A glutamine in a surface loop of the enamine deaminase RidA stood out at the binding site, because it formed hydrogen bonds with both the backbone and a side chain of the starting design, a 71-residue minibinder. The structures were modelled, and whether a substitution strengthened, weakened or maintained binding was likewise decided by computation, not measurement.

Target sequence: MRRRRSQMPLERKEYPDIAPAGPTYSRAVKAGNMLFISGCTARGTPSQGKSMMEQLDVTLGRLVGVAAAEGAGPGNFAKLTCFVTSIADYQLDSQEQRALFAKHFQEQYPANSLIEISALAEPGLDVEIEAIVILD

Starting binder sequence: MKMITVKSLEEAKKLLADLLKAAQNGELSEFERKEPIVIPYFDEKGNVKGIGNAWEDKDGNYKVSLFDFER

Predicted complex (target, then binder):
């Protein structure tokens, strides 16, 4: 009977109909009550190549969808890290951006970082968001 | 937070409409208004097809939203 030195097994999870992963990472890794979700994008959806806000909508939907598959809701998101190809473009639509975050997270906002990067993995991708979710 | 799983987009839309109407008619208690609701619906394989949301905003206005992956 172990009390203090339990090794926490990692569960590597895939959600191919929500957000398929690439070949060198898992869609999510569950460690006890924590779920680490790899960066989601609009890749492979009709939103790839569309506006940044359209990509944001599907990206947040994918994150919340993965959490829901594990029985967690929007309020269980502890941390996001948001990567965008242009902060200027991201903030130009700040009213839409705020509405999308409000609707996906029910205004229960995770901790967050916003970072500008030069490119994402495929042409037409402008938003990538990774997350940490607390499971009960 | 309360999770109510439904079977389809149509059921999610109906539940959200009913919640919004109940909130507007004063039929939700203070506890019910302040408990956010998440409404996932799944396909036959068990994958999430969409998510409904219902919550009370900071101004006391009841809100609903829906995201469907097939939009």
């Amino acid at each position: 009977m172990r009390r203090r030195r339990s090794q926490m097994p990692l569960e590597r999870k895939e959600y191919p109909d929500i957000a398929p992963a690439g070949p060198t990472y898992s869609r999510a890794v569950k460690a006890g009550n924590m779920l680490f979700i790899s960066g989601c994008t609009a890749r492979g959806t009709p939103s790839q190549g569309k506006s940044m806000m359209e990509q944001l909508d599907v990206t947040l939907g994918r994150l919340v969808g993965v959490a829901a598959a594990e029985g967690a809701g929007p309020g269980n998101f502890a941390k996001l890290t948001c990567f965008v190809t242009s902060i200027a473009d991201y903030q130009l639509d700040s009213q839409e951006q705020r509405a999308l975050f409000a609707k996906h997270f029910q205004e229960q906002y995770p901790a967050n970082s916003l970072i500008e990067i030069s490119a994402l993995a495929e042409p037409g991708l402008d938003v990538e968001i990774e997350a940490i979710v607390i499971l009960d | 937070m309360k999770m109510i799983t439904v079977k389809s987009l149509e059921e999610a839309k109906k539940l959200l409409a009913d919640l919004l109407k109940a909130a507007q008619n004063g039929e939700l208690s203070e506890f019910e208004r302040k408990e956010p609701i998440v409404i996932p619906y799944f396909d036959e394989k068990g994958n999430v097809k969409g998510i409904g949301n219902a919550w009370e905003d900071k101004d006391g206005n009841y809100k609903v939203s829906l995201f469907d992956f097939e939009r």

That glutamine, the target's Gln106, was held by binder residues Ile37 and Asn53, while the binder's strands lay across neighbouring target helices. Each candidate was compared with the best design so far, termed the reference. All substitutions were made in the binder.

## Phe67His

The Phe67His candidate was predicted to bind far more weakly than the reference. Phe67, on the fourth strand, had rested against the target's Asp57, Val58, Gly61 and His104, whereas with histidine no reliable binding arrangement emerged. The smaller, more polar ring was probably a poor cover for the surface around the valine and glycine.

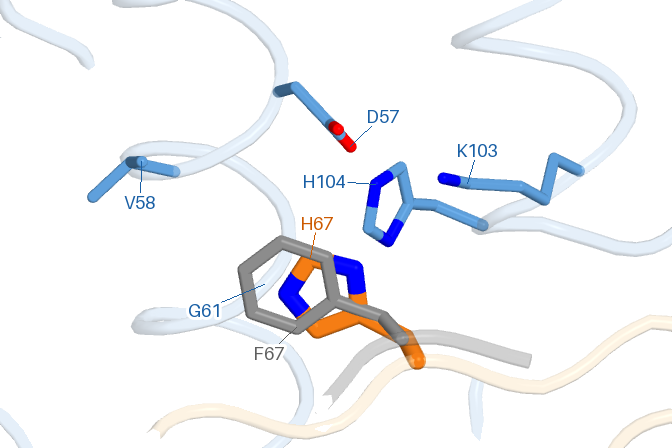
Phe67His, with the old side chain in gray, the new one in orange and target residues Asp57, Val58, Gly61, Lys103 and His104 in blue. These views use one predicted model apiece and draw its polar contacts as dashes; a bond that most other predictions lack is treated as absent in the text.

## Val38Phe

With Val38Phe, the binder appeared in the model to hold the target more tightly. Valine on the second strand had reached only the target's Pro74, but phenylalanine also met Val64, Ala68 and Gly73, suggesting that the ring filled a nonpolar patch left partly open. Elsewhere, binder Pro36 settled against target Gln106 and binder Lys58 gained a backbone hydrogen bond to target Glu107, while binder Ser65 lost its bond to the backbone of target Lys103. This candidate became the reference.

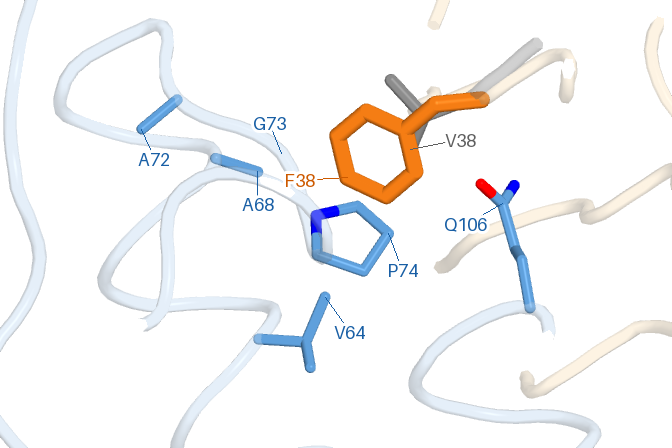
Val38Phe beside target residues Val64, Ala68, Gly73 and Pro74.

## Leu66Val

According to the model, Leu66Val probably left affinity unchanged. Leucine on the fourth strand had only grazed the target's Lys103, so little seemed to be lost when valine made no lasting contact. The reference stood.

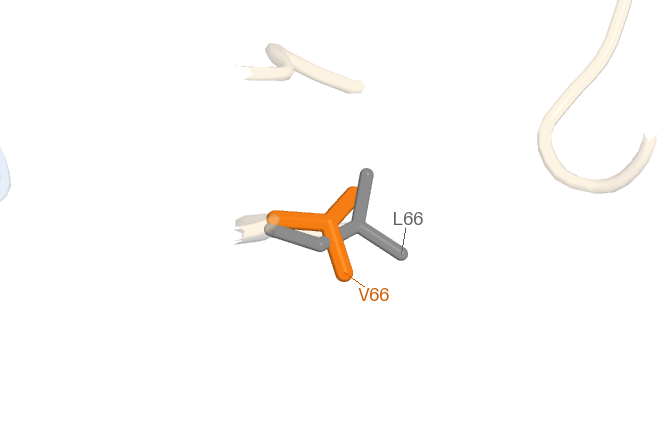
Leu66Val, with no target residue close enough to be drawn.

## Asp57His

For Asp57His, the model expected binding to fall sharply. The binder's Asp57, on the third strand, lay near the like-charged Glu107 of the target. Removing that charge might have been expected to help, yet the histidine candidate could not be placed on the target with confidence. The contacts did not explain the loss.

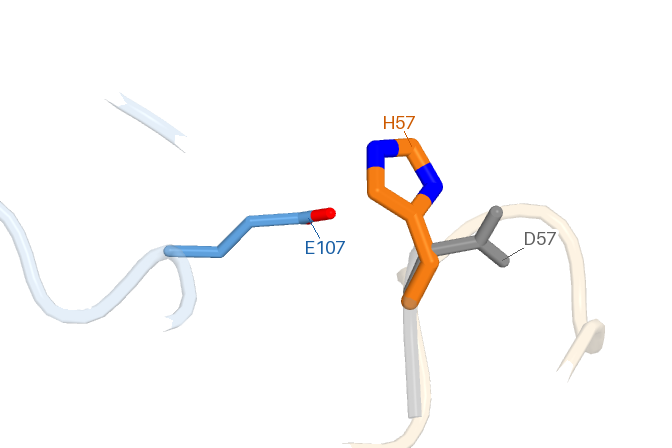
Asp57His, laid onto the earlier design's pose, near target Glu107.

## Gln24Glu

The Gln24Glu candidate and the reference were predicted to bind about equally. Neither side chain at this position in the first helix engaged the target consistently, so the added charge presumably had little to act on.

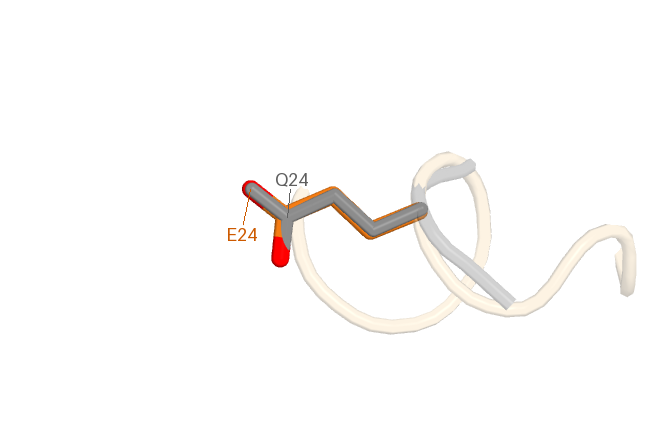
Gln24Glu, with no target residue within drawing range.

## Glu30Asp

With Glu30Asp, modelled binding appeared about as tight as before. The substitution shortened an acidic side chain in the second helix, which made no persistent target contact in either form.

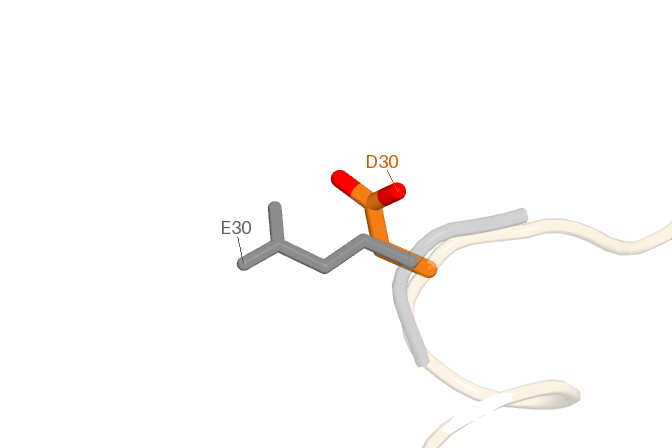
Glu30Asp, with no target residue near enough to show.

## Ile51Val

The model indicated that Ile51Val probably raised affinity. Isoleucine on the third strand had pressed against the target's Val64, whereas valine only brushed Val64 and Ala68. Packing was also lost between binder Asn47 and target Asp17, and between binder Val48 and target Gly65. These lighter contacts did not account for the gain, although a smaller side chain may have let the sheet sit more easily beside Phe38. Val51 was carried forward.

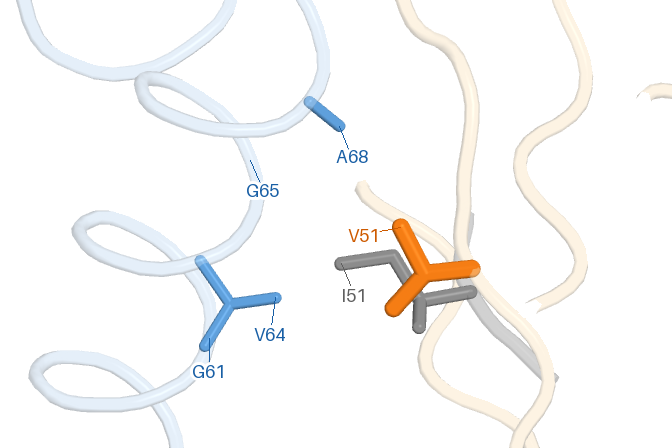
Ile51Val facing target residues Gly61, Val64, Gly65 and Ala68.

## Phe38Asn

For Phe38Asn, a steep drop in binding was expected. The ring's contacts with target Val64, Ala68, Gly73 and Pro74 gave way to an uncertain complex. A short, polar amide was probably ill suited to a patch that offered no polar side chain as a partner.

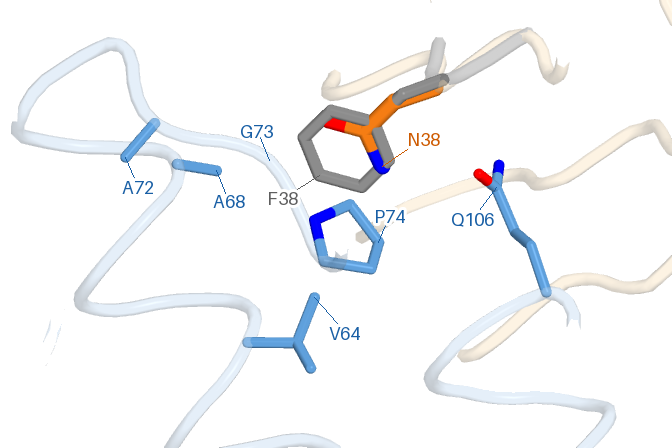
Phe38Asn near target residues Val64, Ala68, Gly73 and Pro74.

## Phe38Leu

Against the reference, Phe38Leu was predicted to be a much weaker binder. Leucine kept the position nonpolar, yet it too yielded no dependable placement. Hydrophobicity alone therefore seemed insufficient, and the reach and flat face of the ring probably mattered.

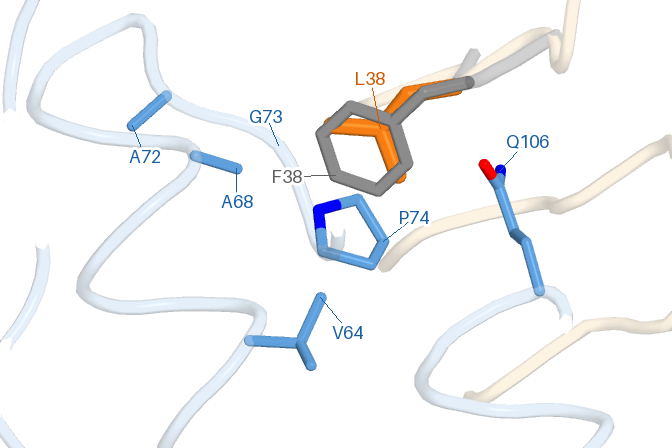
Phe38Leu beside target residues Val64, Ala68 and Pro74.

## Phe38Gln

With Phe38Gln, the binder appeared far less tightly bound in the model, and its position on the target was unresolved. Glutamine is longer than asparagine, but it presumably still presented a polar tip where phenylalanine had supplied a broad nonpolar face.

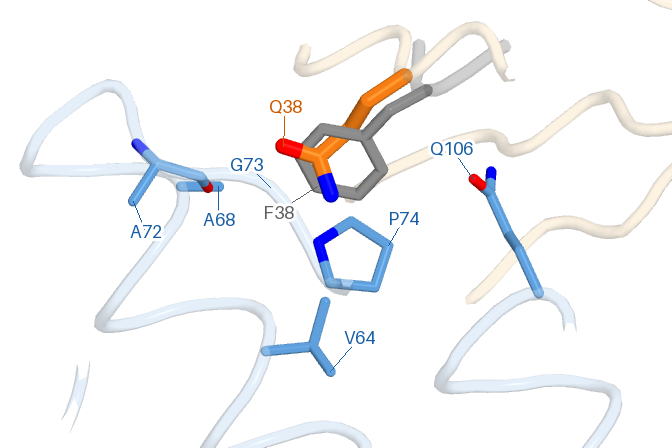
Phe38Gln near target residues Val64, Ala68, Gly73 and Pro74.

## Asp57Lys

By the model's estimate, Asp57Lys probably lowered affinity greatly. Lysine replaced the like charge near the target's Glu107 with an opposite one, but made only marginal contact and no salt bridge. Since histidine had also fared badly, the aspartate may have served the binder's own structure, perhaps the adjoining turn, although the contacts could not establish this.

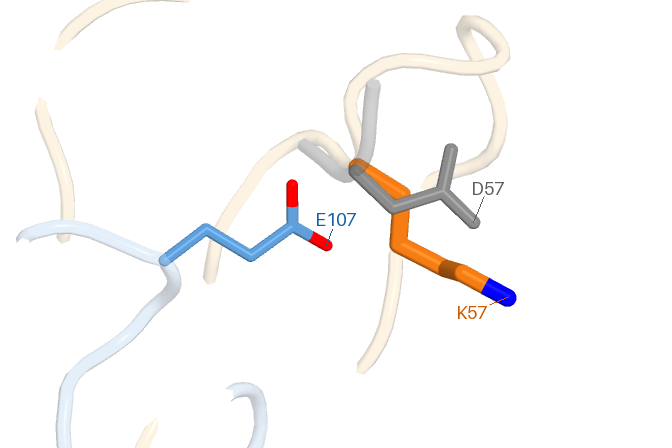
Asp57Lys next to target Glu107.

## Lys58Gln

For Lys58Gln, binding was expected to hold. Both residues at this loop position formed a backbone hydrogen bond to the target's Glu107, an interaction that evidently did not need the positive charge. Lysine was retained.

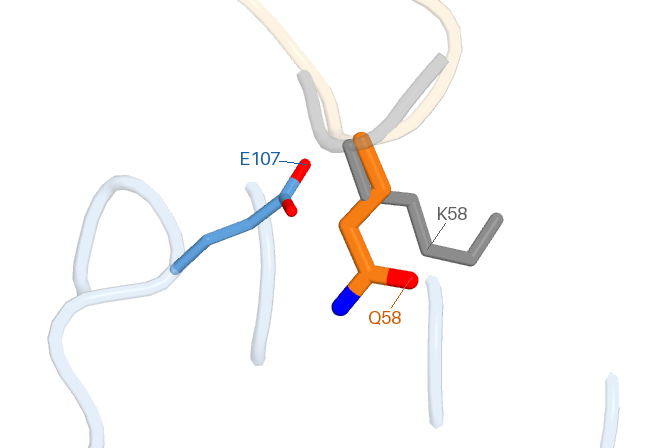
Lys58Gln beside target Glu107.

## Phe42Tyr

The Phe42Tyr candidate roughly matched the reference in predicted binding. Phenylalanine on the second strand had skimmed the target's Ala68, and tyrosine formed a hydrogen bond to that residue's backbone. The new bond may merely have replaced one with water, and the substitution was not kept.

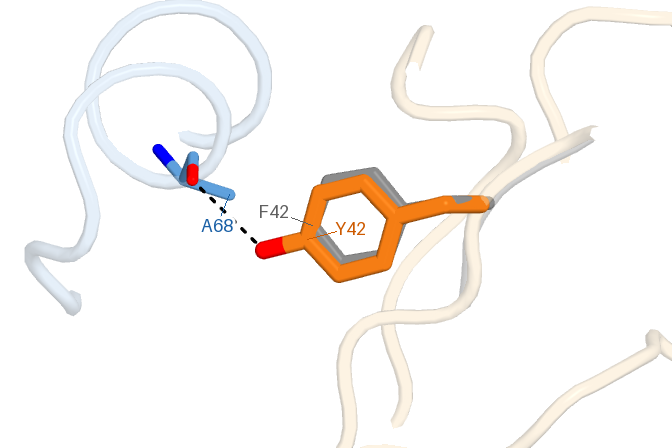
Phe42Tyr beside target Ala68.

## Gly50Ala

With Gly50Ala, the binder appeared to gain modelled affinity. Neither residue at this third-strand position was in sustained contact with the target. Elsewhere, binder Asp43 was no longer close to the like-charged target Asp17, while binder Met1 and Val48 lost their packing against target Pro74 and Ile18, respectively. The benefit was probably indirect, arising from a less flexible strand or from reduced repulsion. This candidate became the reference.

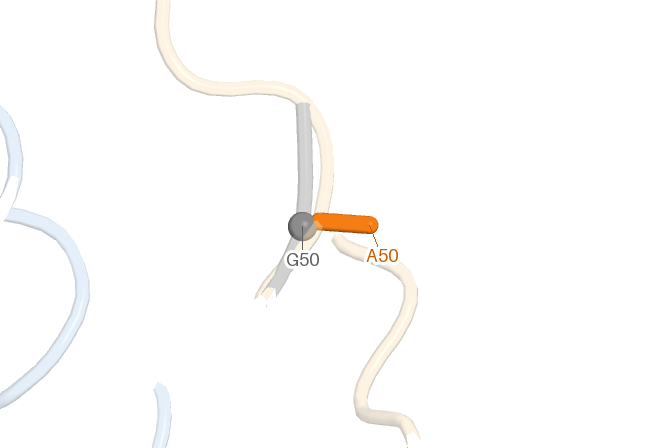
Gly50Ala, with no target residue close enough to be shown.

## Met3Pro

In the model, Met3Pro probably reduced affinity. Methionine on the first strand had leaned on the target's Ala72, a contact that proline did not maintain. Binder Asn53 also lost its hydrogen bond to the backbone of target Lys103, though binder Phe42 gained packing against target Ala68. Proline lacks a backbone hydrogen donor and may also have disturbed the sheet.

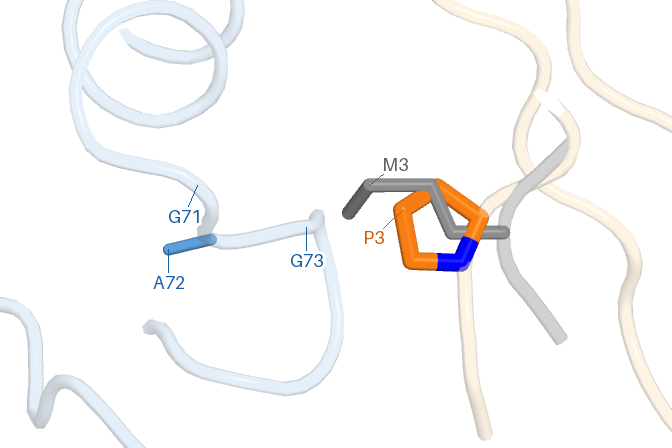
Met3Pro near target residues Gly71, Ala72 and Gly73.

## Phe38Gln with Ala50 present

For Phe38Gln in the new reference, the model again expected a severe fall in binding. No credible complex replaced the one in which the ring covered target Val64, Ala68, Gly73 and Pro74. Ala50 evidently did not relieve the dependence on that packing.

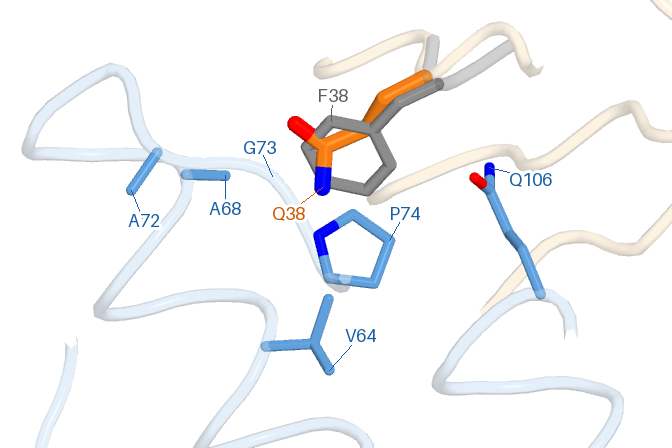
Phe38Gln with target residues Val64, Ala68, Gly73 and Pro74.

## Phe69Leu

Predicted binding was about the same for Phe69Leu and the reference. The loop phenylalanine had lain against the target's Ile18, Gly61 and Gly65, whereas leucine touched these and Arg62 only lightly. Binder Arg71 gained a salt bridge to the target's Asp57, which may have offset the looser packing. Phenylalanine was retained.

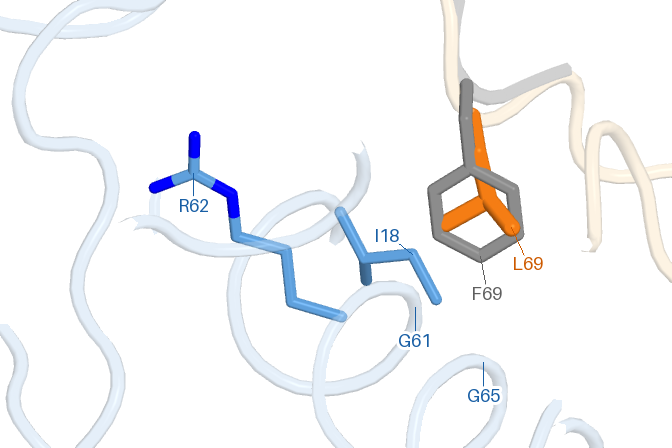
Phe69Leu among target residues Ile18, Gly61, Arg62 and Gly65.

## Arg71Tyr

With Arg71Tyr, the binder appeared to keep about the same computed affinity. The terminal arginine had scarcely reached the target's Pro46, while tyrosine lay against both Thr45 and Pro46. Extra contact at a probably mobile chain end seemed to add little, and the reference stood.

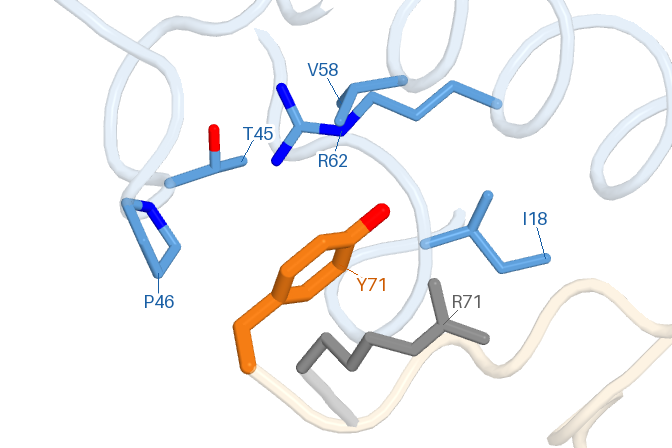
Arg71Tyr near target residues Thr45 and Pro46.

## The resulting design and the site's preferences

The best design was Val38Phe + Gly50Ala + Ile51Val. It was predicted to bind far better than the starting design, with a confidently modelled interface.

Final binder sequence: MKMITVKSLEEAKKLLADLLKAAQNGELSEFERKEPIFIPYFDEKGNVKAVGNAWEDKDGNYKVSLFDFER

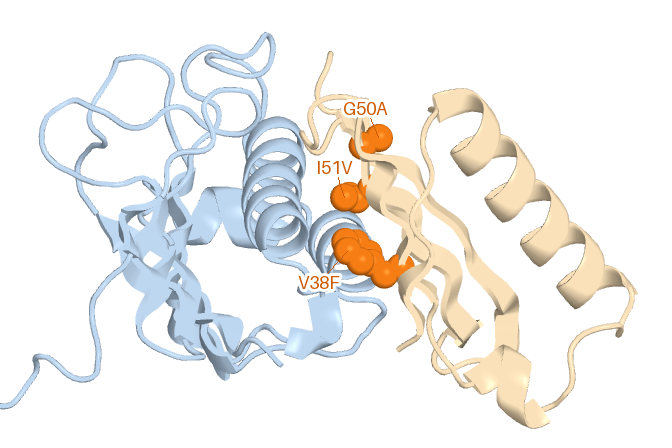
The whole final complex, with the target in pale blue, the binder in pale orange and the side chains that differ from the start as orange spheres.

The predictions favored two phenylalanines as anchors: binder Phe38 over target Val64, Ala68, Gly73 and Pro74, and binder Phe67 over target Asp57, Val58, Gly61 and His104. They also favored valine at binder position 51, alanine at 50, methionine at 3 and, despite the nearby like charge, aspartate at 57. Binder Ile37, Asn53, Trp55 and Lys58 supplied hydrogen bonds to target Lys103, Gln106 and Glu107, although of these only Lys58 was varied.

Binder positions 24, 30, 42, 58, 66, 69 and 71 tolerated the substitutions tried, and added contacts at 42 and 71 brought no predicted gain. The predictions argued against leucine or an amide at 38, histidine at 67, histidine or lysine at 57, and proline at 3.